Q: How does a nanobody grip a surface where acidic groups, which are costly to bury without partners, lie among aromatic and oily side chains? The site belongs to a DUF2442 domain-containing protein from an unclassified Lacihabitans.

The target sequence is: MLKINKIINIEPFQITGIFNDGQIKKLDIFPIIQNHIHHKGVKNLLNESVFNNAQLGVFGEIFWSKIVESNDNHLMDYDISPEYFYNNGENVDS

The starting nanobody is: QVQLVESGGGLVQAEGSLRLSCLVSGDLFSSNALGWYRQAPGKQREFVARIDSGGNTDYADSVRGRFTISKDNSKKTLYLQMGSLQPEDTAVYYCRLMYAWSYWGQGTQVTVSS

Backbone model:
Amino acid sequence: MLKINKIINIEPFQITGIFNDGQIKKLDIFPIIQNHIHHKGVKNLLNESVFNNAQLGVFGEIFWSKIVESNDNHLMDYDISPEYFYNNGENVDS
Amino acid sequence: QVQLVESGGGLVQAEGSLRLSCLVSGDLFSSNALGWYRQAPGKQREFVARIDSGGNTDYADSVRGRFTISKDNSKKTLYLQMGSLQPEDTAVYYCRLMYAWSYWGQGTQVTVSS
């Protein structure tokens, strides 16, 4: 199962992670946030203190807990799947 | 918007077989990884199987050799063929589209009686 094993750096708005296959990837999250900015609460990720709270999920995703609101006013997590991160991140020399 | 609708769940005897389907609306089906997850009552949701856009598959150890994930890009449908079913396979099964901000289905119940 492809997953992020460890977050090694968070620099708004980029995250670097080590995958379970040993690959190190760096993903620019800013364009992703911009594409979702119309969803209620997503702009909170542009606050650097909020962005720096990124967490590693049980399925190897990156997530931010309870920062977005659904159309029926329930708080939800924002997440980035390990597959998306792997396929869209740039390789980092170790 | 992307919507995922699971079907094919039900009641089945131990050692039986069942095929789950997940119909995905929208344009993200062919270019992204898809997967099956399950959640038994009182337990955390767990990984079952995944298939990437190139057709490479991976399975949880508990289902390897018994379950087969596949997809049909023309029908935008993800499948899980489940064989040699055991009572511990009883769960709600969810499909997942693995994009930036993952999309999940509402789930389909699978119950395996002894």

A: It has to cover the oily patches while satisfying the polar groups. At the start, the binder's CDR3 does most of this, facing target H36, Y78, D79, S81 and Y84. Numbering is sequential along each chain, with no antibody scheme. All structures and binding effects here are computed, and only experiments could confirm them.

Q: Each step edits the current lead, initially the starting nanobody. Would you expect Y99→I to destabilise the complex?

A: Yes, it is likely destabilised severely. In CDR3, Y99 rests against target Y84 while its backbone hydrogen-bonds to target S81. With isoleucine, no reliable binding position emerges. This version of the interface may depend on the ring's broad surface.

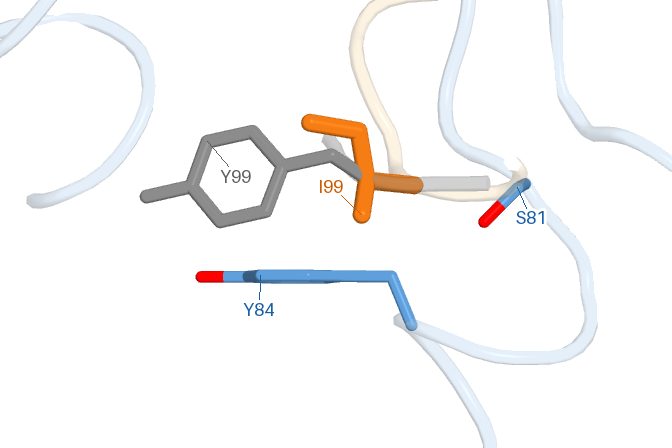
Binder edit Y99→I beside target S81 and Y84, with the old side chain gray, the new one orange and target residues blue. Throughout, dashed lines are the polar contacts of just the one model drawn; the text follows the consensus of the predictions, so the two can differ.

Q: Does R50→I improve or worsen binding?

A: It is predicted to improve it. In CDR2, R50 contacts target M1, whereas isoleucine reaches both M1 and F59, plausibly a better match for those nonpolar side chains. Binder A33 and S53 also gain hydrogen bonds to target E83. This becomes the current lead.

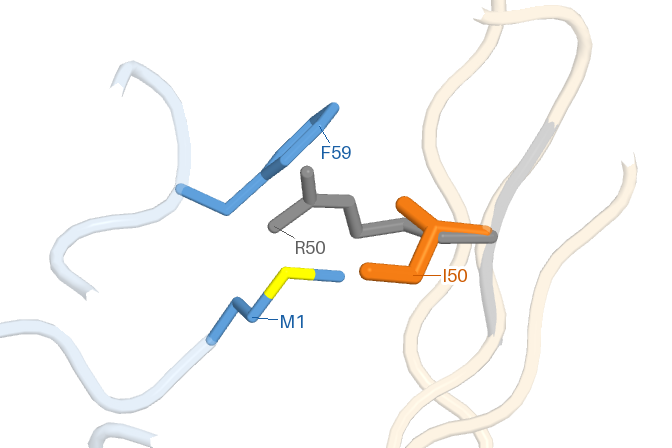
Binder edit R50→I with target M1 and F59.

Q: Does I50→P/R96→Y do anything to binding?

A: Yes, it weakens predicted binding. Proline still touches target M1 and F59, but tyrosine in CDR3 gives up R96's salt bridge to target D79, and binder S102 loses its backbone bond to that aspartate. A new salt bridge from binder D58 to target K3 apparently cannot compensate. Losing the hold on D79 is a plausible cause, though neither edit is isolated.

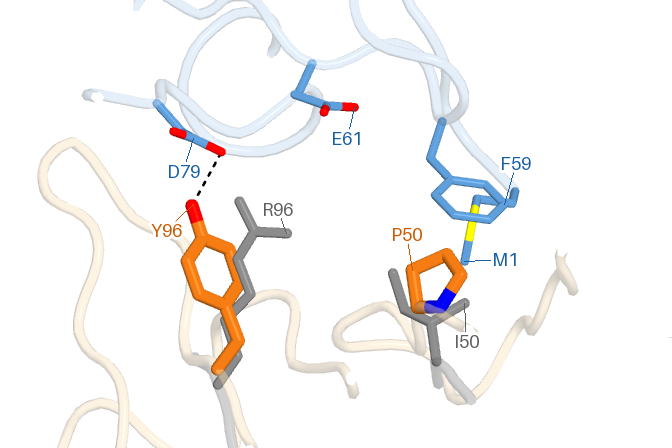
Binder edits I50→P/R96→Y with target M1, F59, E61 and D79.

Q: Should S53→D/T57→N be considered a gain-of-binding variant?

A: No, it is predicted to lose heavily, with no dependable docking arrangement. In CDR2, S53 hydrogen-bonds to target E83 through both backbone and side chain, while T57 only grazes target M1. Aspartate would put one negative charge against another, although the asparagine could contribute too.

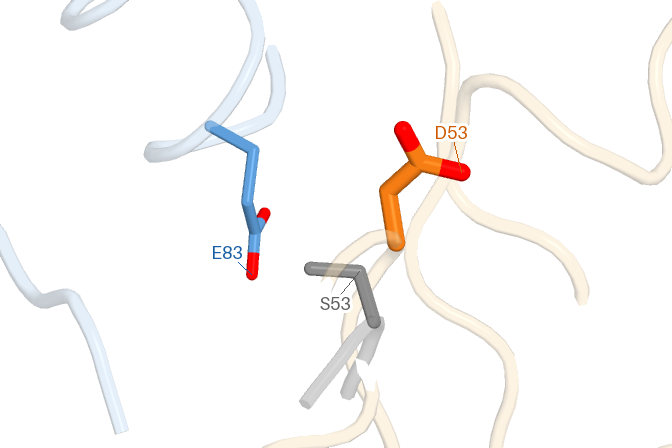
Binder edit S53→D with target E83.

Q: Imagine the current lead with only N56→S/Y99→P changed. How would its affinity compare?

A: Predicted affinity is far lower, and the binder's placement becomes uncertain. N56 in CDR2 hardly meets target M1, but Y99 leans on target Y84 and bonds to S81 through its backbone. Proline has no backbone NH to donate, which makes it the likelier culprit.

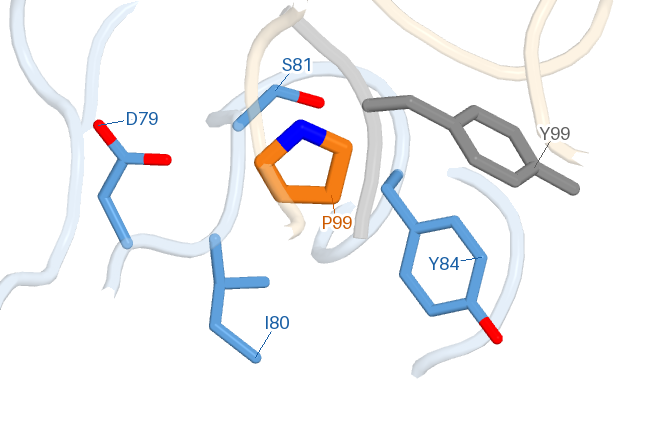
Binder edit Y99→P with target D79, I80, S81 and Y84.

Q: Judge W101→L/S102→L: does binding drop?

A: Yes, it drops steeply in the prediction, leaving no trustworthy bound arrangement. In CDR3, W101 lies among target H36, H39, V42, V68 and Y78, and S102 hydrogen-bonds to target D79. The leucines shrink the first side chain and remove the second's hydroxyl, and either loss could matter.

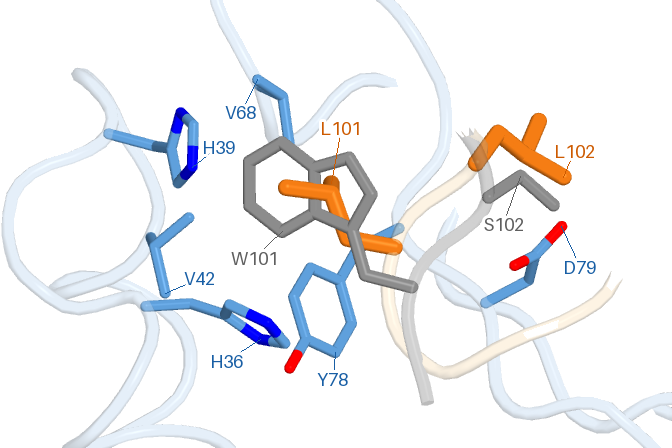
Binder edits W101→L/S102→L with target H36, H39, V42, V68, Y78 and D79.

Q: Would you expect A100→W to destabilise the complex?

A: Yes, it is likely much less stable. A100 in CDR3 touches only target Y84. Tryptophan also reaches target I32, H36, Y78 and I80, but the bonds from binder Y99 to target S81 and from binder A33 to target E83 disappear. The bulky ring seems to win contact by displacing its neighbours.

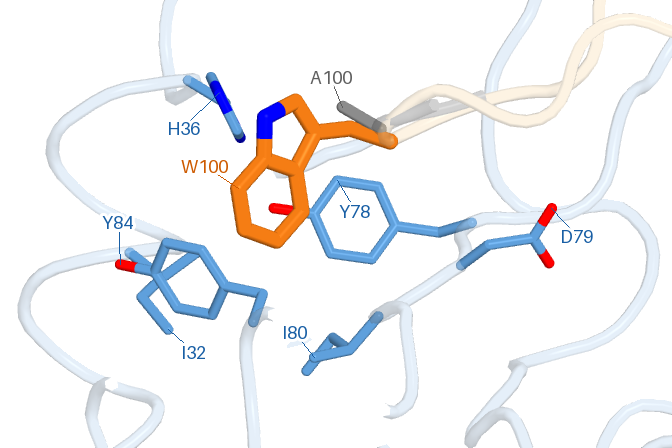
Binder edit A100→W with target I32, H36, Y78, D79, I80 and Y84.

Q: Does N32→A/D52→E improve or worsen binding?

A: It is expected to worsen it. Alanine in CDR1 loses N32's faint contact with target E83. In CDR2, D52 sits against target M1, and the longer glutamate adds hydrogen bonds to the backbone of target M1 and L2 but brings its charge near E83. Binder A33 and S102 also lose backbone bonds to the target. Repulsion may contribute, though the edits cannot be separated.

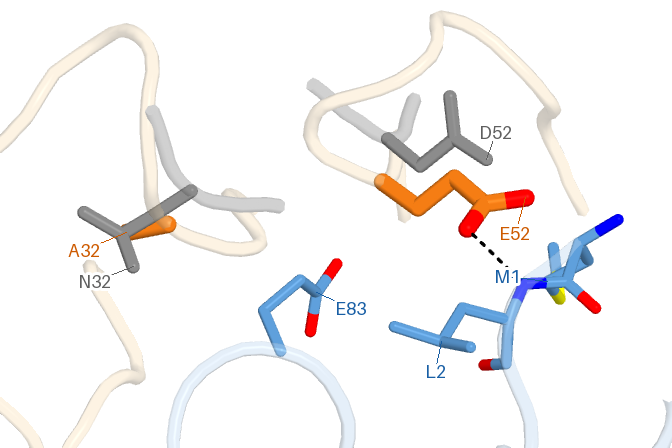
Binder edits N32→A/D52→E with target M1, L2 and E83.

Q: Does A100→D/W101→M do anything to binding?

A: Yes, it strengthens predicted binding. Aspartate keeps alanine's contact with target Y84, reaches I32 and hydrogen-bonds to H36, while its backbone bonds to Y78. Methionine retains target H36, H39 and Y78 but gives up tryptophan's V42 and V68 contacts. A short polar group beside a flexible nonpolar one may fit this region better. The credit belongs to the pair, and both are carried into the current lead.

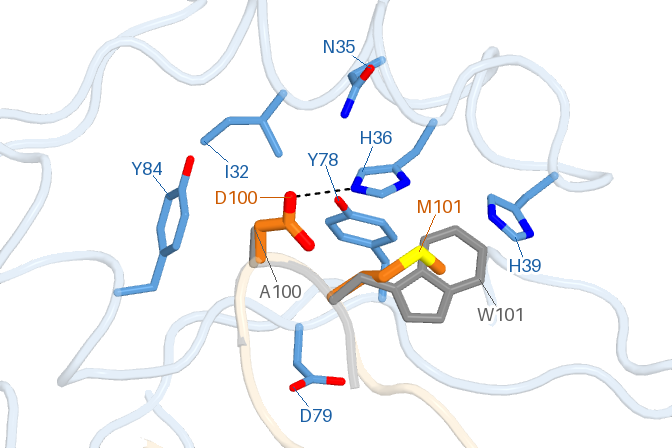
Binder edits A100→D/W101→M with target I32, N35, H36, H39, Y78, D79 and Y84.

Q: Should G54→P/Y99→I be considered a gain-of-binding variant?

A: Yes, it gains predicted binding. G54 in CDR2 has no lasting target contact, and proline only brushes target E83, though it may stiffen the loop. I99 preserves tyrosine's backbone bonds to target S81 and its contact with Y84, while binder M101 now reaches target V68. Y99→I alone fared badly in the starting design, so its effect seems to depend on the proline or the intervening edits. Both edits join the current lead.

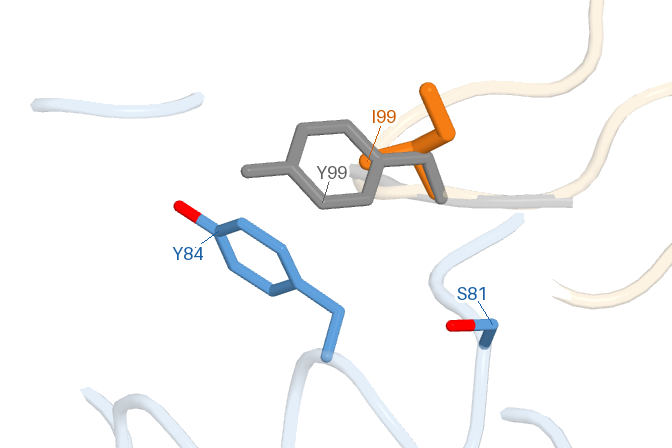
Binder edit Y99→I with target S81 and Y84.

Q: Suppose a binder differs from the current lead only by D58→Y. How would its affinity compare?

A: Its predicted affinity is much lower, with no convincing placement on the target. D58 in CDR2 only skims target M1, so its contacts don't explain the size of the loss. The ring may be too bulky, or the negative charge may matter.

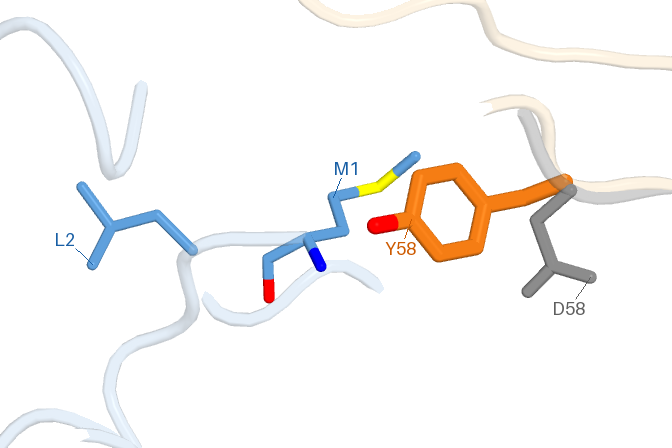
Binder edit D58→Y with target M1 and L2.

Q: Judge I50→R/D58→Y: does binding drop?

A: Yes, it is predicted to drop sharply, again without a settled arrangement. Arginine replaces the isoleucine lying against target M1 and F59, but the tyrosine near M1 is already highly damaging alone, so this says little about position 50.

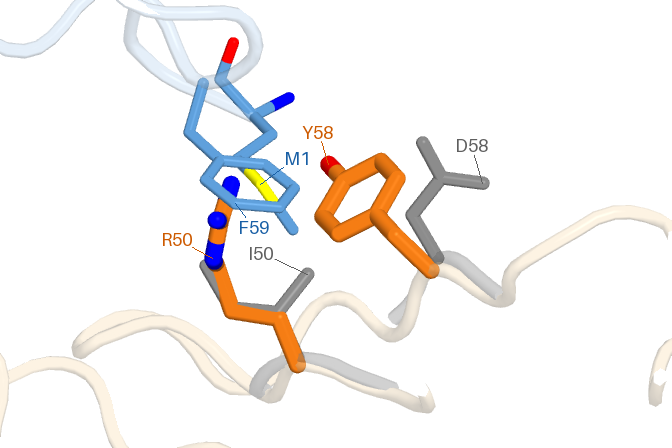
Binder edits I50→R/D58→Y with target M1 and F59.

Q: Would you expect S30→R/D58→Y to destabilise the complex?

A: Yes, it is likely badly destabilised, and the docking stays unresolved. S30 in CDR1 has no persistent target contact, and arginine there fails to rescue the replacement of D58 near target M1. The tyrosine is probably enough to account for the result.

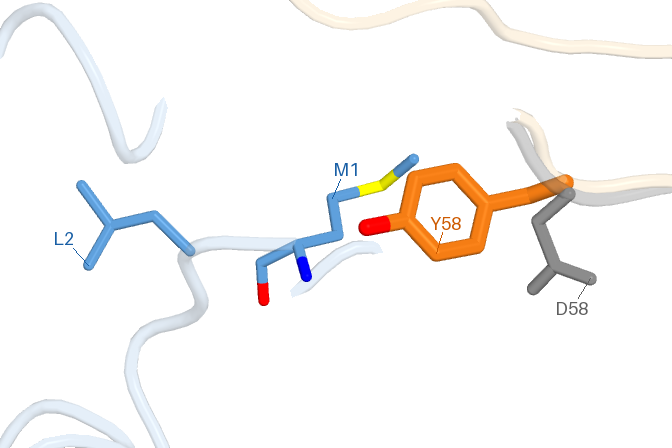
Binder edit D58→Y with target M1 and L2.

Q: Does D100→E improve or worsen binding?

A: It worsens predicted binding. Glutamate keeps aspartate's contacts with target I32, H36, Y78 and Y84, and binder Y103 gains a hydrogen bond to H36, but binder M101 loses target V68. The extra methylene may nudge the loop or cost more to hold still.

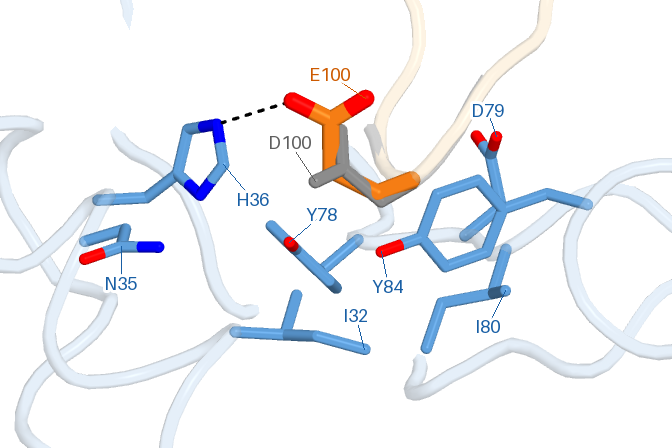
Binder edit D100→E with target I32, N35, H36, Y78, D79, I80 and Y84.

Q: Does I50→R by itself do anything to binding?

A: Yes, it greatly weakens modelled binding. Arginine abandons isoleucine's contacts with target M1 and F59 for a salt bridge with target E83. The binder shifts, and its S53 loses its bonds to E83. The new charge pair seems a poor trade for the nonpolar contact and the serine's hold.

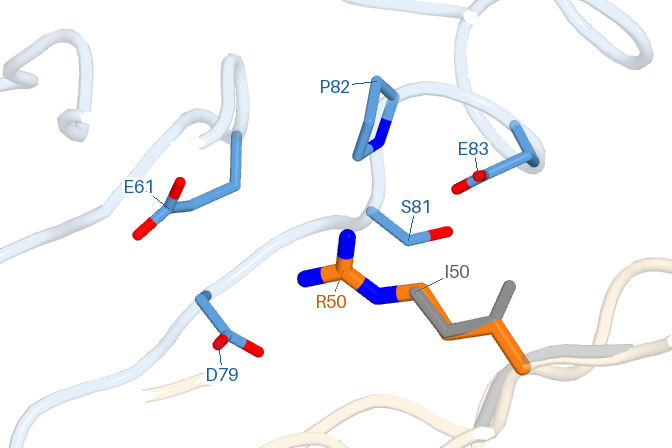
Binder edit I50→R with target E61, D79, S81, P82 and E83.

Q: Should S53→F be considered a gain-of-binding variant?

A: No, it loses a great deal of predicted binding. Serine's hydrogen bonds to target E83 vanish, and phenylalanine finds no stable partner. Binder M98 picks up contacts with target E61, D79 and S81, while binder M101 loses V68. This single edit suggests that the small hydroxyl-bearing side chain matters here.

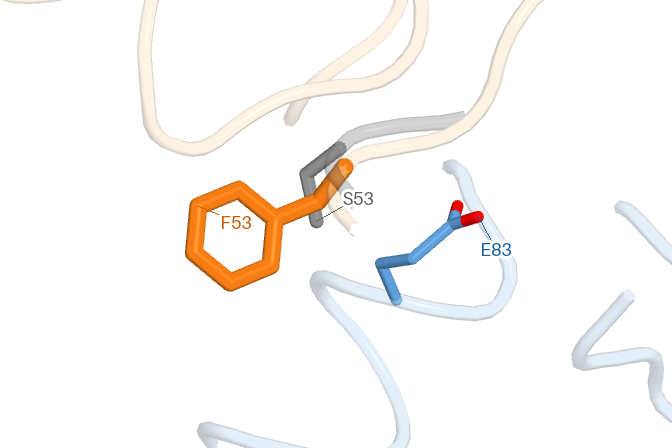
Binder edit S53→F with target E83.

Q: Which design comes out best overall?

A: The one carrying R50→I/G54→P/Y99→I/A100→D/W101→M. It is predicted to bind far better than the start, with a confidently modelled interface.

Its sequence is: QVQLVESGGGLVQAEGSLRLSCLVSGDLFSSNALGWYRQAPGKQREFVAIIDSPGNTDYADSVRGRFTISKDNSKKTLYLQMGSLQPEDTAVYYCRLMIDMSYWGQGTQVTVSS

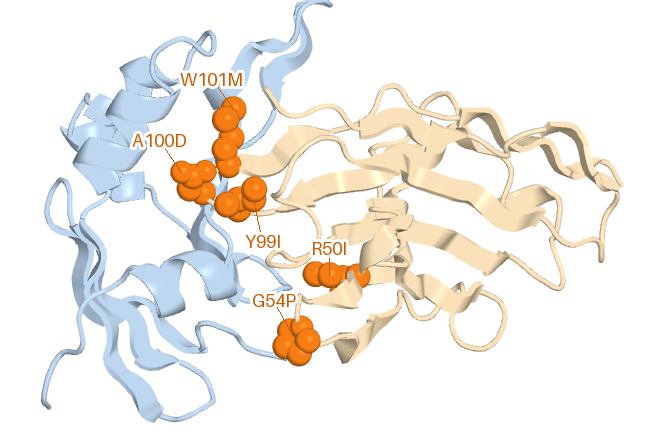
The whole final complex, with the target pale blue, the binder pale orange and side chains that differ from the start as orange spheres.

Q: What does this target want from a binder?

A: The predictions favor a nonpolar side chain at binder position 50, isoleucine among those tried, against target M1 and F59, and a small hydrogen-bond donor, S53, facing target E83. In CDR3, they favor keeping R96 and S102 as partners for target D79, and a backbone at 99 that can bond to target S81, with isoleucine against Y84 working in the design that also has P54. They favor the short D100 beside target H36, paired with the flexible M101 against H39, V68 and Y78.

They disfavor arginine at binder position 50, tyrosine at 58, phenylalanine at 53, and tryptophan or glutamate at 100. Paired edits also caution, less firmly, against proline at 99 and against bringing negative charge close to target E83. Throughout, added contacts are a poor bargain when they come at the expense of the hydrogen bonds to target D79, S81 and E83.